Q: The target is a DUF7344 domain-containing protein from Natronolimnobius: MTTHACHLDGEAEIDRLLDVMSNRLRRAVIYYFEEQTERTVESLSSLAAYLSAVIPSLATNAAKIKLIHKHLPQLETTGWLEFDGRTETVVYHGNDYAATLLADLRMTFTDEHDD

The starting antibody Fv, numbered sequentially along each chain, is: VH: DVQLQESGPGLVKPSQSLSLTCSVTGYSISSGRRWSWIRQFPGNKLEWMGYISSSGKTKFNPSLKSRFSITRDTSKNQFFLKLNSVTTEDTATYYCTRSSFSYHVIAFWGQGTSVTVSS VL: DIQLTQTTSSLSASLGDRVTISCRASQDILNVLNWYQQKPDGTVKLLIYYASRLYSGVPSRFTASGSGRDYSLAISNLEQEDIATYFCQQGYIKSPTFGGGTKLEIK

Computed backbone of the complex, before any changes:
């Protein structure tokens, strides 16, 4: 694996990572699987309920719609999870960079604002 | 090609600590994946003990968490097992492994090292 | 934790036979079940992941199926190299567990 070839692939992966991380709902999904559940698999309904609980302005039905039509497809392109529409099941594969980046972002903004 | 090799003492006395090393070649332990210890008791029962991730985050089998730790030395590309207060029930073959995030699949296994806890 | 039961601890078969090894989970694990082969020398290899997906390099005579709590591994056209112990493993939760194993012998 060469640095130049990985750099070209690495730049595309960086763009993809930043695009995924640019949205609060997608970050909450990643955080849920990385930090809040012992499961590697979750129903769409349970995931939507979690999002509604942590995002006060978001009703559960609205969360389901946003997940189905926008956010799960986007997360699938990264390979970090897979959505089975027939069973309405989200299978989380994970990504070490996602967990690390989320932790760093929370520390950075917390330290700069409140501690 | 990714290879994992366990090393450490084959005999440990009860109440002492067991320390094992996993040496990894062909993949950096800080570049990805989960790095795990699995043991196999006499009678073939397999038990997942815990992992350390590429970022250094750990997760342990709840049955072991007070006695068990995993650490690493990324400069040597090694990760370590420490199991305190061992008893004869800790006699097992210990494997170090690499698993993917996906489905908790464990595709790479070391050769295993036999550890006997005996006075 | 999630228990996996392989009720058959050993079985014998002839070369060319087809055998089926069962694994039952203590709860629904939504197909997050993997199968491993452990050779007599202790070498462990992944065969099947996510209930039915064949791992790269594994012969197609290995197949698997199941859902919910009940899963099985099938081996067709048994060969001498298939002498091994077969384990199921759940990855449904972050603390995986294994079945007790099924030892296959060739008559």
């Amino acid at each position: 694996m060469t640095t130049h070839a990985c750099h070209l692939d690495g730049e595309a992966e960086i763009d993809r990572l930043l695009d995924v991380m640019s949205n609060r709902l997608r970050r909450a999904v990643i955080y849920y699987f990385e930090e809040q559940t012992e499961r590697t698999v979750e129903s769409l309904s349970s995931l939507a309920a979690y999002l509604s609980a942590v995002i006060p302005s978001l009703a559960t039905n609205a969360a389901k719609i946003k997940l189905i039509h926008k956010h799960l497809p986007q997360l699938e392109t990264t390979g970090w999870l897979e959505f089975d529409g027939r069973t309405e099941t989200v299978v989380y594969h994970g990504n070490d960079y996602a967990a690390t980046l989320l932790a760093d972002l929370r520390m950075t903004f917390t330290d700069e604002h409140d501690d | 090609d990714v290879q994992l090799q366990e090393s450490g003492p084959g005999l440990v006395k009860p109440s002492q600590s067991l320390s094992l090393t996993c040496s990894v070649t062909g993949y950096s332990i800080s570049s990805g994946r989960r790095w795990s210890w699995i043991r196999q008791f006499p009678g073939n029962k397999l038990e997942w003990m815990g992992y350390i991730s590429s970022s250094g985050k750990t997760k342990f089998n709840p049955s072991l968490k007070s006695r068990f730790s995993i650490t690493r030395d990324t400069s040597k590309n090694q990760f370590f097992l420490k199991l305190n207060s061992v008893t004869t029930e800790d006699t097992a073959t210990y494997y170090c492994t690499r698993s993917s995030f996906s489905y908790h699949v464990i595709a790479f296994w070391g050769q295993g090292t036999s550890v006997t806890v005996s006075s | 934790d999630i228990q996996l039961t392989q009720t058959t601890s050993s079985l014998s078969a002839s070369l060319g036979d087809r055998v089926t090894i069962s694994c039952r989970a203590s709860q629904d694990i939504l197909n997050v079940l993997n199968w491993y082969q452990q050779k007599p020398d202790g070498t462990v290899k992944l065969l099947i992941y996510y209930a039915s997906r064949l791992y790269s390099g594994v012969p197609s005579r290995f197949t698997a199926s199941g859902s919910g709590r009940d899963y099985s591994l099938a081996i067709s056209n048994l060969e001498q190299e298939d002498i091994a112990t077969y384990f199921c493993q759940q990855g449904y939760i972050k603390s995986p567990t294994f079945g007790g194993g099924t030892k296959l012998e060739i008559k």

A: Every structure and outcome here is computed, and none has been tested by experiment.

Q: The first candidate changes VH S to N at position 53 and K to R at 59, and VL V to R at 32 and I to T at 93. S53 has no stable contact, K59 pairs with target E38, V32 rests on target V41, and I93 on target E38 and R39. Does this undermine the starting interface?

A: Yes, severely: no reliable complex is predicted. Arginine may crowd target V41, but four simultaneous mutations obscure the cause.

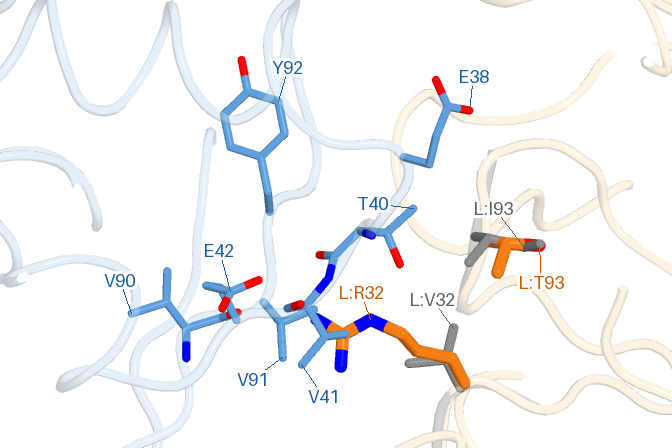
VL V32R and I93T on the earlier pose near target E38, T40 and V41, with old side chains gray, new ones orange and target residues blue. These views use one predicted model apiece and draw its polar contacts as dashes; the discussion ignores those that don't recur across predictions.

Q: VH Y103 hydrogen-bonds to target E82 and lies against V91 and H93. Following Y to N at position 103, how does binding compare?

A: It is predicted to be better, and this becomes the best design so far. Asparagine makes no lasting contact itself, but VH S102 and H104 now reach target T40, and S102 bonds to the backbone of target Y92. Removing the ring probably lets CDR-H3 settle differently.

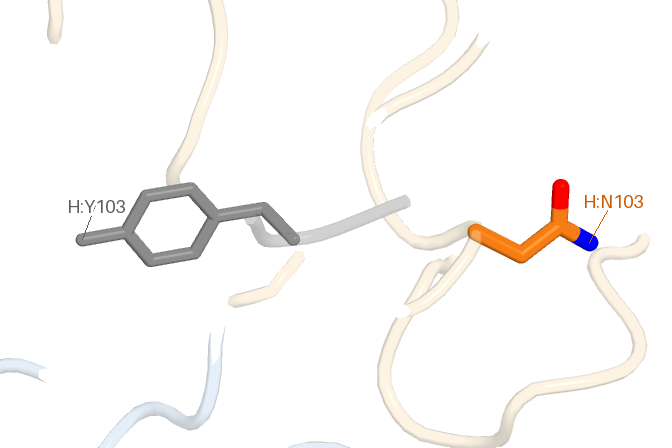
VH Y103N, with the old binder laid onto the new pose and no target residue close enough to draw.

Q: Take VH R to Y at position 34 and S to I at 102, with VL R to N at 53 and K to Y at 94. R34 grazes target E34, S102 contacts target T40, Y92 and H93, R53 pairs with target E82, and K94 bonds to the target backbone at F33, E34, T37 and E38. Tell me what happens to affinity.

A: Predicted affinity drops sharply, with no credible pose. Three positive charges disappear from an acidic surface, which may explain it.

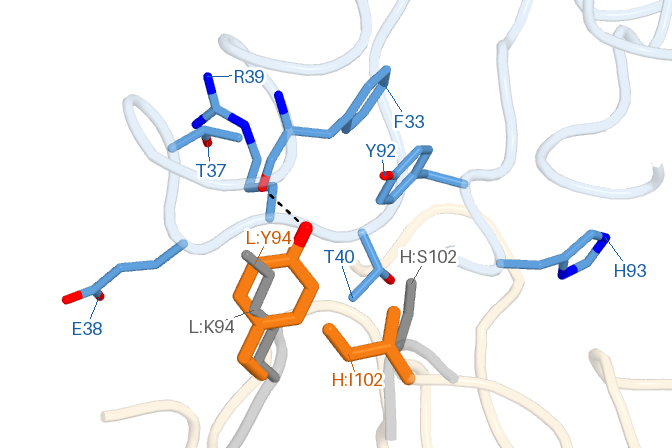
VL K94Y and VH S102I near target F33, E38, T40 and H93.

Q: Consider VH S to I at position 30 and R to H at 34, with VL L to Y at 30 and K to N at 94. S30 is uninvolved, L30 sits on target V41, and R34 and K94 are as before. Improvement or liability?

A: A major predicted liability, leaving no dependable pose. Asparagine probably cannot match lysine's reach to the backbone carbonyls at the target helix's end, though that mutation isn't isolated.

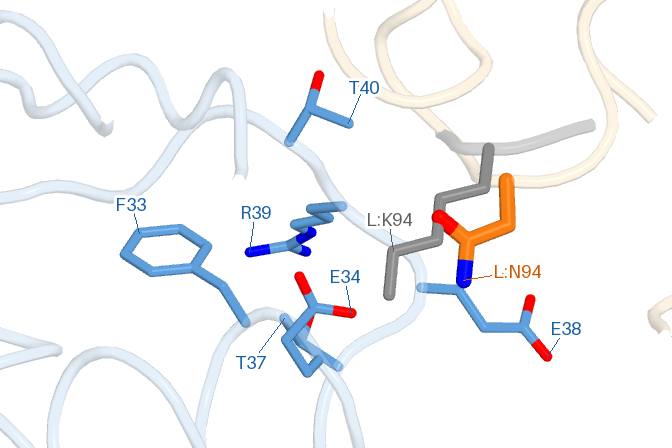
VL K94N beside target F33, E34, T37 and E38.

Q: VH R33 bonds to target D96 through its backbone. Should R to K at position 33 bind worse than the best design so far?

A: No, it should bind about the same. Lysine only brushes target D96, but keeps the charge, which may suffice. Arginine stays.

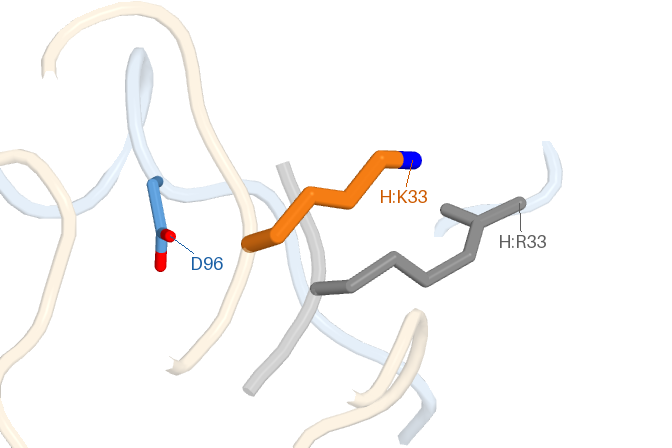
VH R33K beside target D96.

Q: Now VH S to E at position 30, R to Y at 33 and S to R at 54, plus VL L to T at 30. S30 is free, R33 bonds to target D96, S54 skims it, and L30 touches target V41. Does this undermine the interface?

A: Yes, predicted binding is worse. VH E30 finds no partner, Y33 grazes target A5 and D96, and R54 lies on target T100. VL T30 touches target V41 and T89. Adding an acid and removing R33 near target D96 may outweigh those contacts.

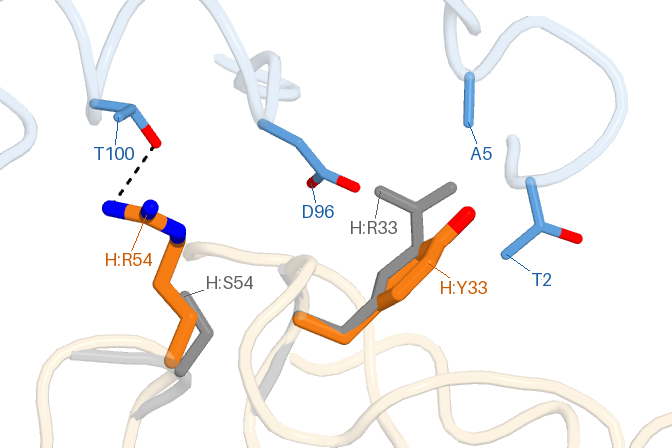
VH S54R and R33Y near target A5, D96 and T100, with the old binder laid onto the new pose.

Q: VH S31 lightly touches target Y97. Following S to Y at position 31, how does binding compare?

A: It is predicted to be comparable, so serine stays. The ring merely skims target H7 and L8, suggesting a peripheral position.

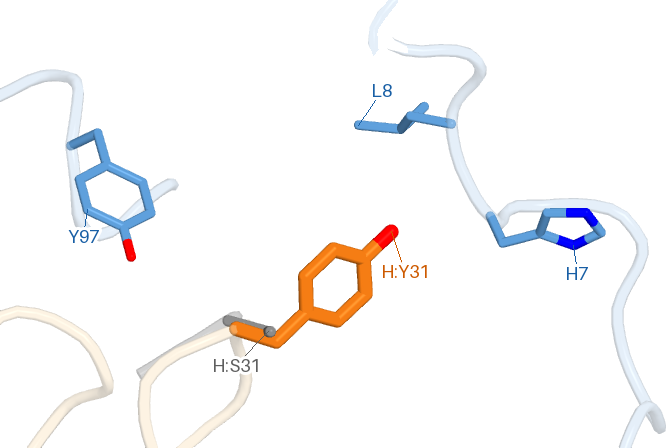
VH S31Y near target H7, L8 and Y97.

Q: Next come VH S to T at position 30, S to G at 31 and F to Y at 101, with VL I to T at 93. S30 is free, S31 brushes target Y97, F101 covers target G94 to D96, and I93 meets target E38 and R39. What happens to affinity?

A: Predicted affinity rises, and all four mutations carry forward. VH Y101 hydrogen-bonds to target E34 and rests against it and G94. VH T30 and G31 hold no steady contact, VL T93 touches only lightly, and VH S102 and H104 leave target T40. The added hydroxyl plausibly helps, but cannot be credited alone.

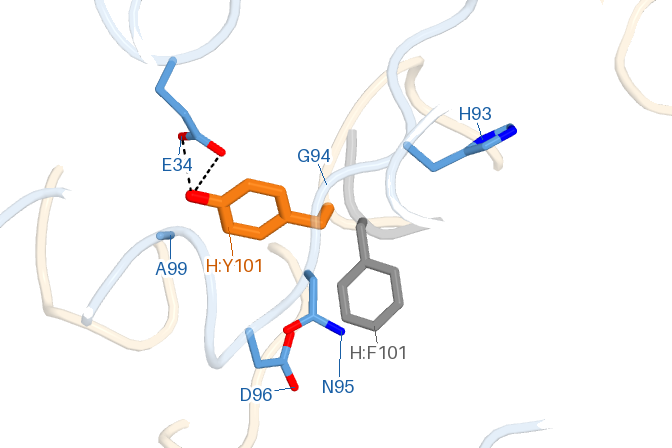
VH F101Y among target E34, G94, N95 and D96.

Q: What about VH R to Y at position 33 and Y to K at 101, with VL L to I at 30 and Y to R at 92? R33 grazes target D96, Y101 bonds to target E34, L30 touches target V41 and T89, and Y92 lies on target R39 and V41 while bonding to T40. Improvement or liability?

A: A severe predicted liability, with no convincing complex. Two contacting rings are lost, and the new arginine may repel target R39.

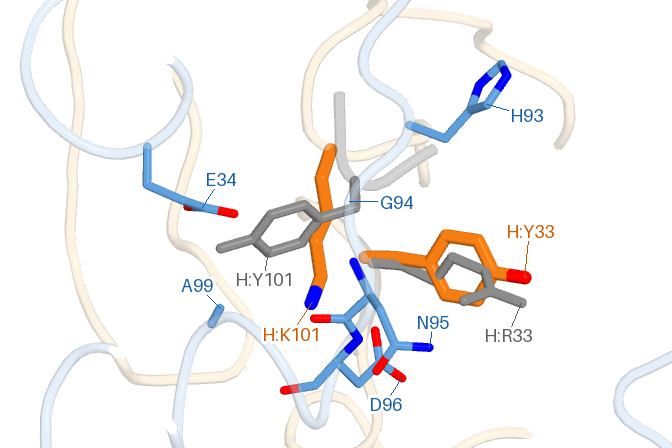
VH Y101K and R33Y on the earlier pose near target E34, G94 and D96.

Q: VL Y50 bonds to target D84 and rests on V91, while VL R53 pairs with target E82. Should Y to K at position 50 and R to K at 53 weaken binding?

A: Yes, it should be far worse. K50 takes over the salt bridge to target E82, and K53 loses contact. One bridge apparently cannot replace arginine and an aromatic ring together.

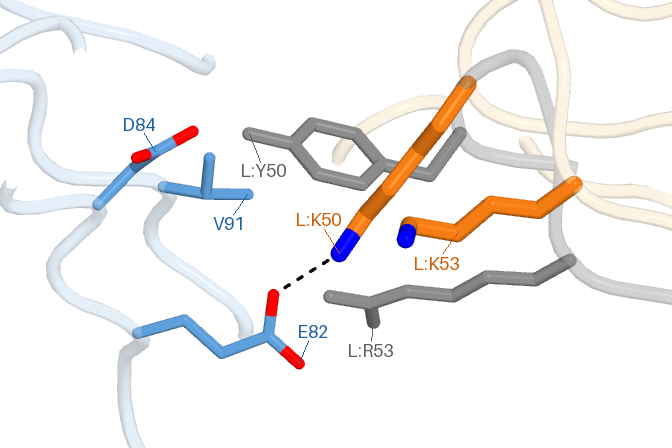
VL Y50K and R53K near target E82, D84 and V91.

Q: Take VH G to L at position 32, K to R at 59 and N to V at 103, with VL L to I at 30. G32 skims target D96, K59 pairs with target E38, N103 now bonds to target H93, and L30 touches target V41 and T89. Does this undermine the interface?

A: Yes, heavily: the prediction finds no trustworthy pose. Leucine may not fit where glycine sits, and valine lacks asparagine's polar group, but neither is isolated.

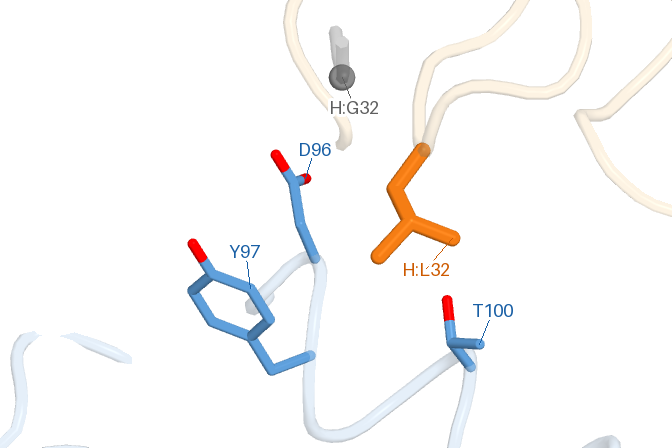
VH G32L near target D96, Y97 and T100.

Q: VL R53 forms a salt bridge with target E82. Following R to G at position 53, how does binding compare?

A: It is predicted to be far worse. Glycine contacts nothing. VH S102 shifts from target H93 to T40, and VH H104 reaches both, without compensating. As a lone mutation, this points strongly to the salt bridge mattering.

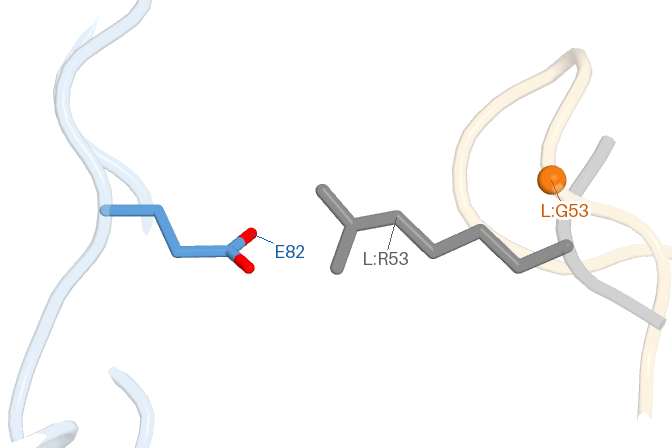
VL R53G opposite target E82.

Q: VH H104 has no stable contact, and VL G91 bonds through its backbone to target T40. Tell me what H to Y at position 104 and G to I at 91 do to affinity.

A: They raise predicted affinity, and both are kept. VH Y104 nestles against target T40, Y92 and H93, while VL I91 retains the backbone bond. VH N103 now bonds to target D96 and the H93 backbone and touches G94, though VH Y101 leaves G94 and S102 loses its bond to target Y92. The ring probably fills a gap, but isoleucine may contribute too.

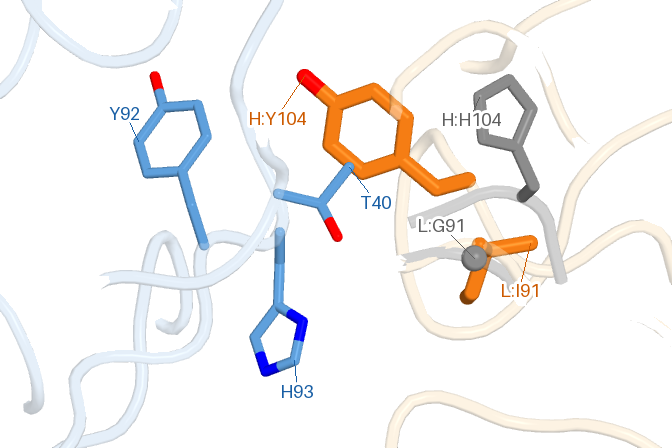
VH H104Y and VL G91I near target T40, Y92 and H93.

Q: Consider VH S to N at position 53, N to Y at 103 and Y to H at 104, with VL I to G at 91. S53 grazes target D96, and the others hold the contacts just described. Improvement or liability?

A: A large predicted liability, and the pose moves. VH Y103 regains target E82, V91 and H93, and VL G91 still bonds to target T40, but VH N53 and H104 have no partners. VH Y27 and R33 pick up target D96 as VH R34 loses it, and VL Y50 leaves target V91. Undoing earlier gains likely explains much of this.

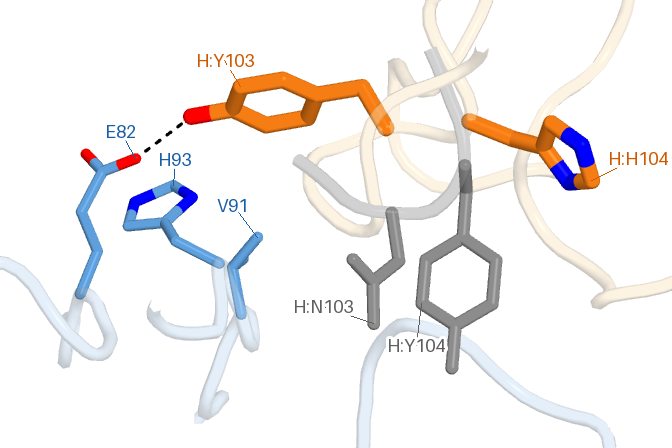
VH N103Y and Y104H near target E82, V91 and H93, with the old binder laid onto the new pose.

Q: VH K59 pairs with target E38. Should K to R at position 59 bind worse than the best design so far?

A: No, about the same is expected. Arginine keeps the salt bridge, so either positive residue seems to serve. Lysine stays.

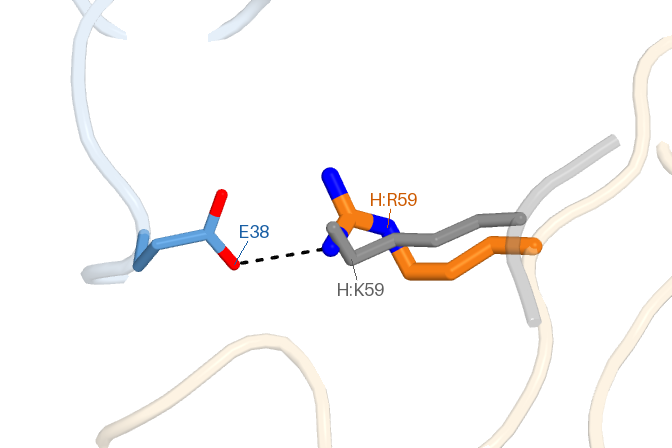
VH K59R beside target E38.

Q: Now VH R to F at position 33, R to T at 34 and K to R at 57, with VL R to Y at 53. R33 brushes target D96, while R34, K57 and R53 pair with target D96, E35 and E82, respectively. Does this undermine the interface?

A: Yes, predicted binding is far worse. Only R57 keeps its partner. VH S53 and S54 gain contacts at target D96 and Y97, but CDR-H3 loses contacts at H93 and G94. Losing two salt bridges is the likely cause.

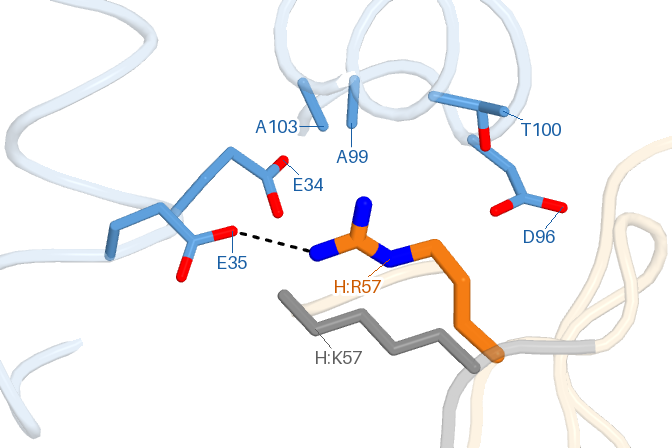
VH K57R near target E34, E35 and D96.

Q: VH K59 pairs with target E38, and VL L30 rests on target V41. Following K to R at position 59 and L to S at 30, how does binding compare?

A: It is predicted to be comparable, and neither is adopted. Both contacts survive, suggesting that VL position 30 needs little bulk.

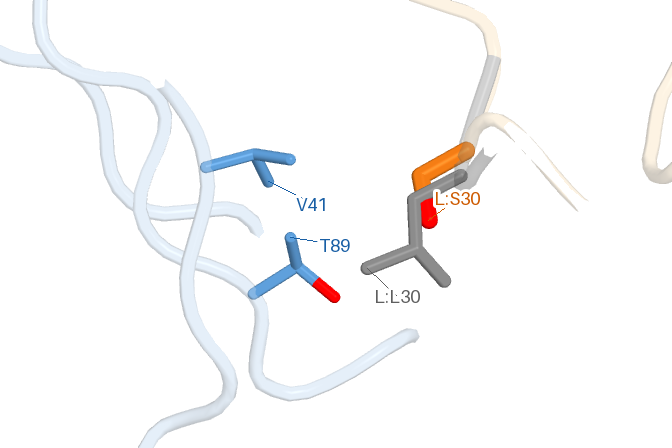
VL L30S near target V41 and T89.

Q: Which design is best overall?

A: The one with VH T30, G31, Y101, N103 and Y104 and VL I91 and T93, predicted to bind far better than the start: VH: DVQLQESGPGLVKPSQSLSLTCSVTGYSITGGRRWSWIRQFPGNKLEWMGYISSSGKTKFNPSLKSRFSITRDTSKNQFFLKLNSVTTEDTATYYCTRSSYSNYVIAFWGQGTSVTVSS VL: DIQLTQTTSSLSASLGDRVTISCRASQDILNVLNWYQQKPDGTVKLLIYYASRLYSGVPSRFTASGSGRDYSLAISNLEQEDIATYFCQQIYTKSPTFGGGTKLEIK

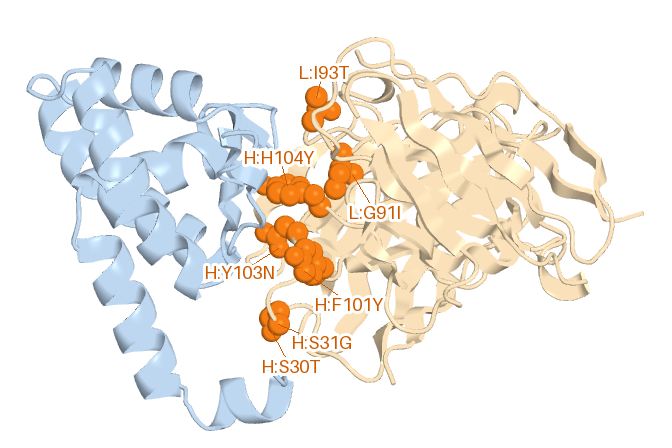
The final complex, with the target pale blue, the binder pale orange and changed side chains as orange spheres.

Q: What does this target want from a binder?

A: The predictions favor positive side chains facing its acids: VL R53 at target E82, VH R34 at D96, VH K57 at E35, and lysine or arginine at VH 59 for E38. VL R53 has the clearest support. VL K94 also holds the target backbone between F33 and E38.

They favor tyrosines along the target's strands and adjoining loops: VH Y104 against T40, Y92 and H93, VH Y101 now at E82 and H93, VL Y50 on V91 and H93, and VL Y92 on R39 and V41. VH 103 prefers asparagine to tyrosine, and the backbones of VL 91 and 92 secure target T40.

VH 31 and VL 30 appear tolerant. The predictions argue against stripping the salt bridges, replacing VL K94 or swapping contacting rings for charges, although most of those warnings come from combined mutations.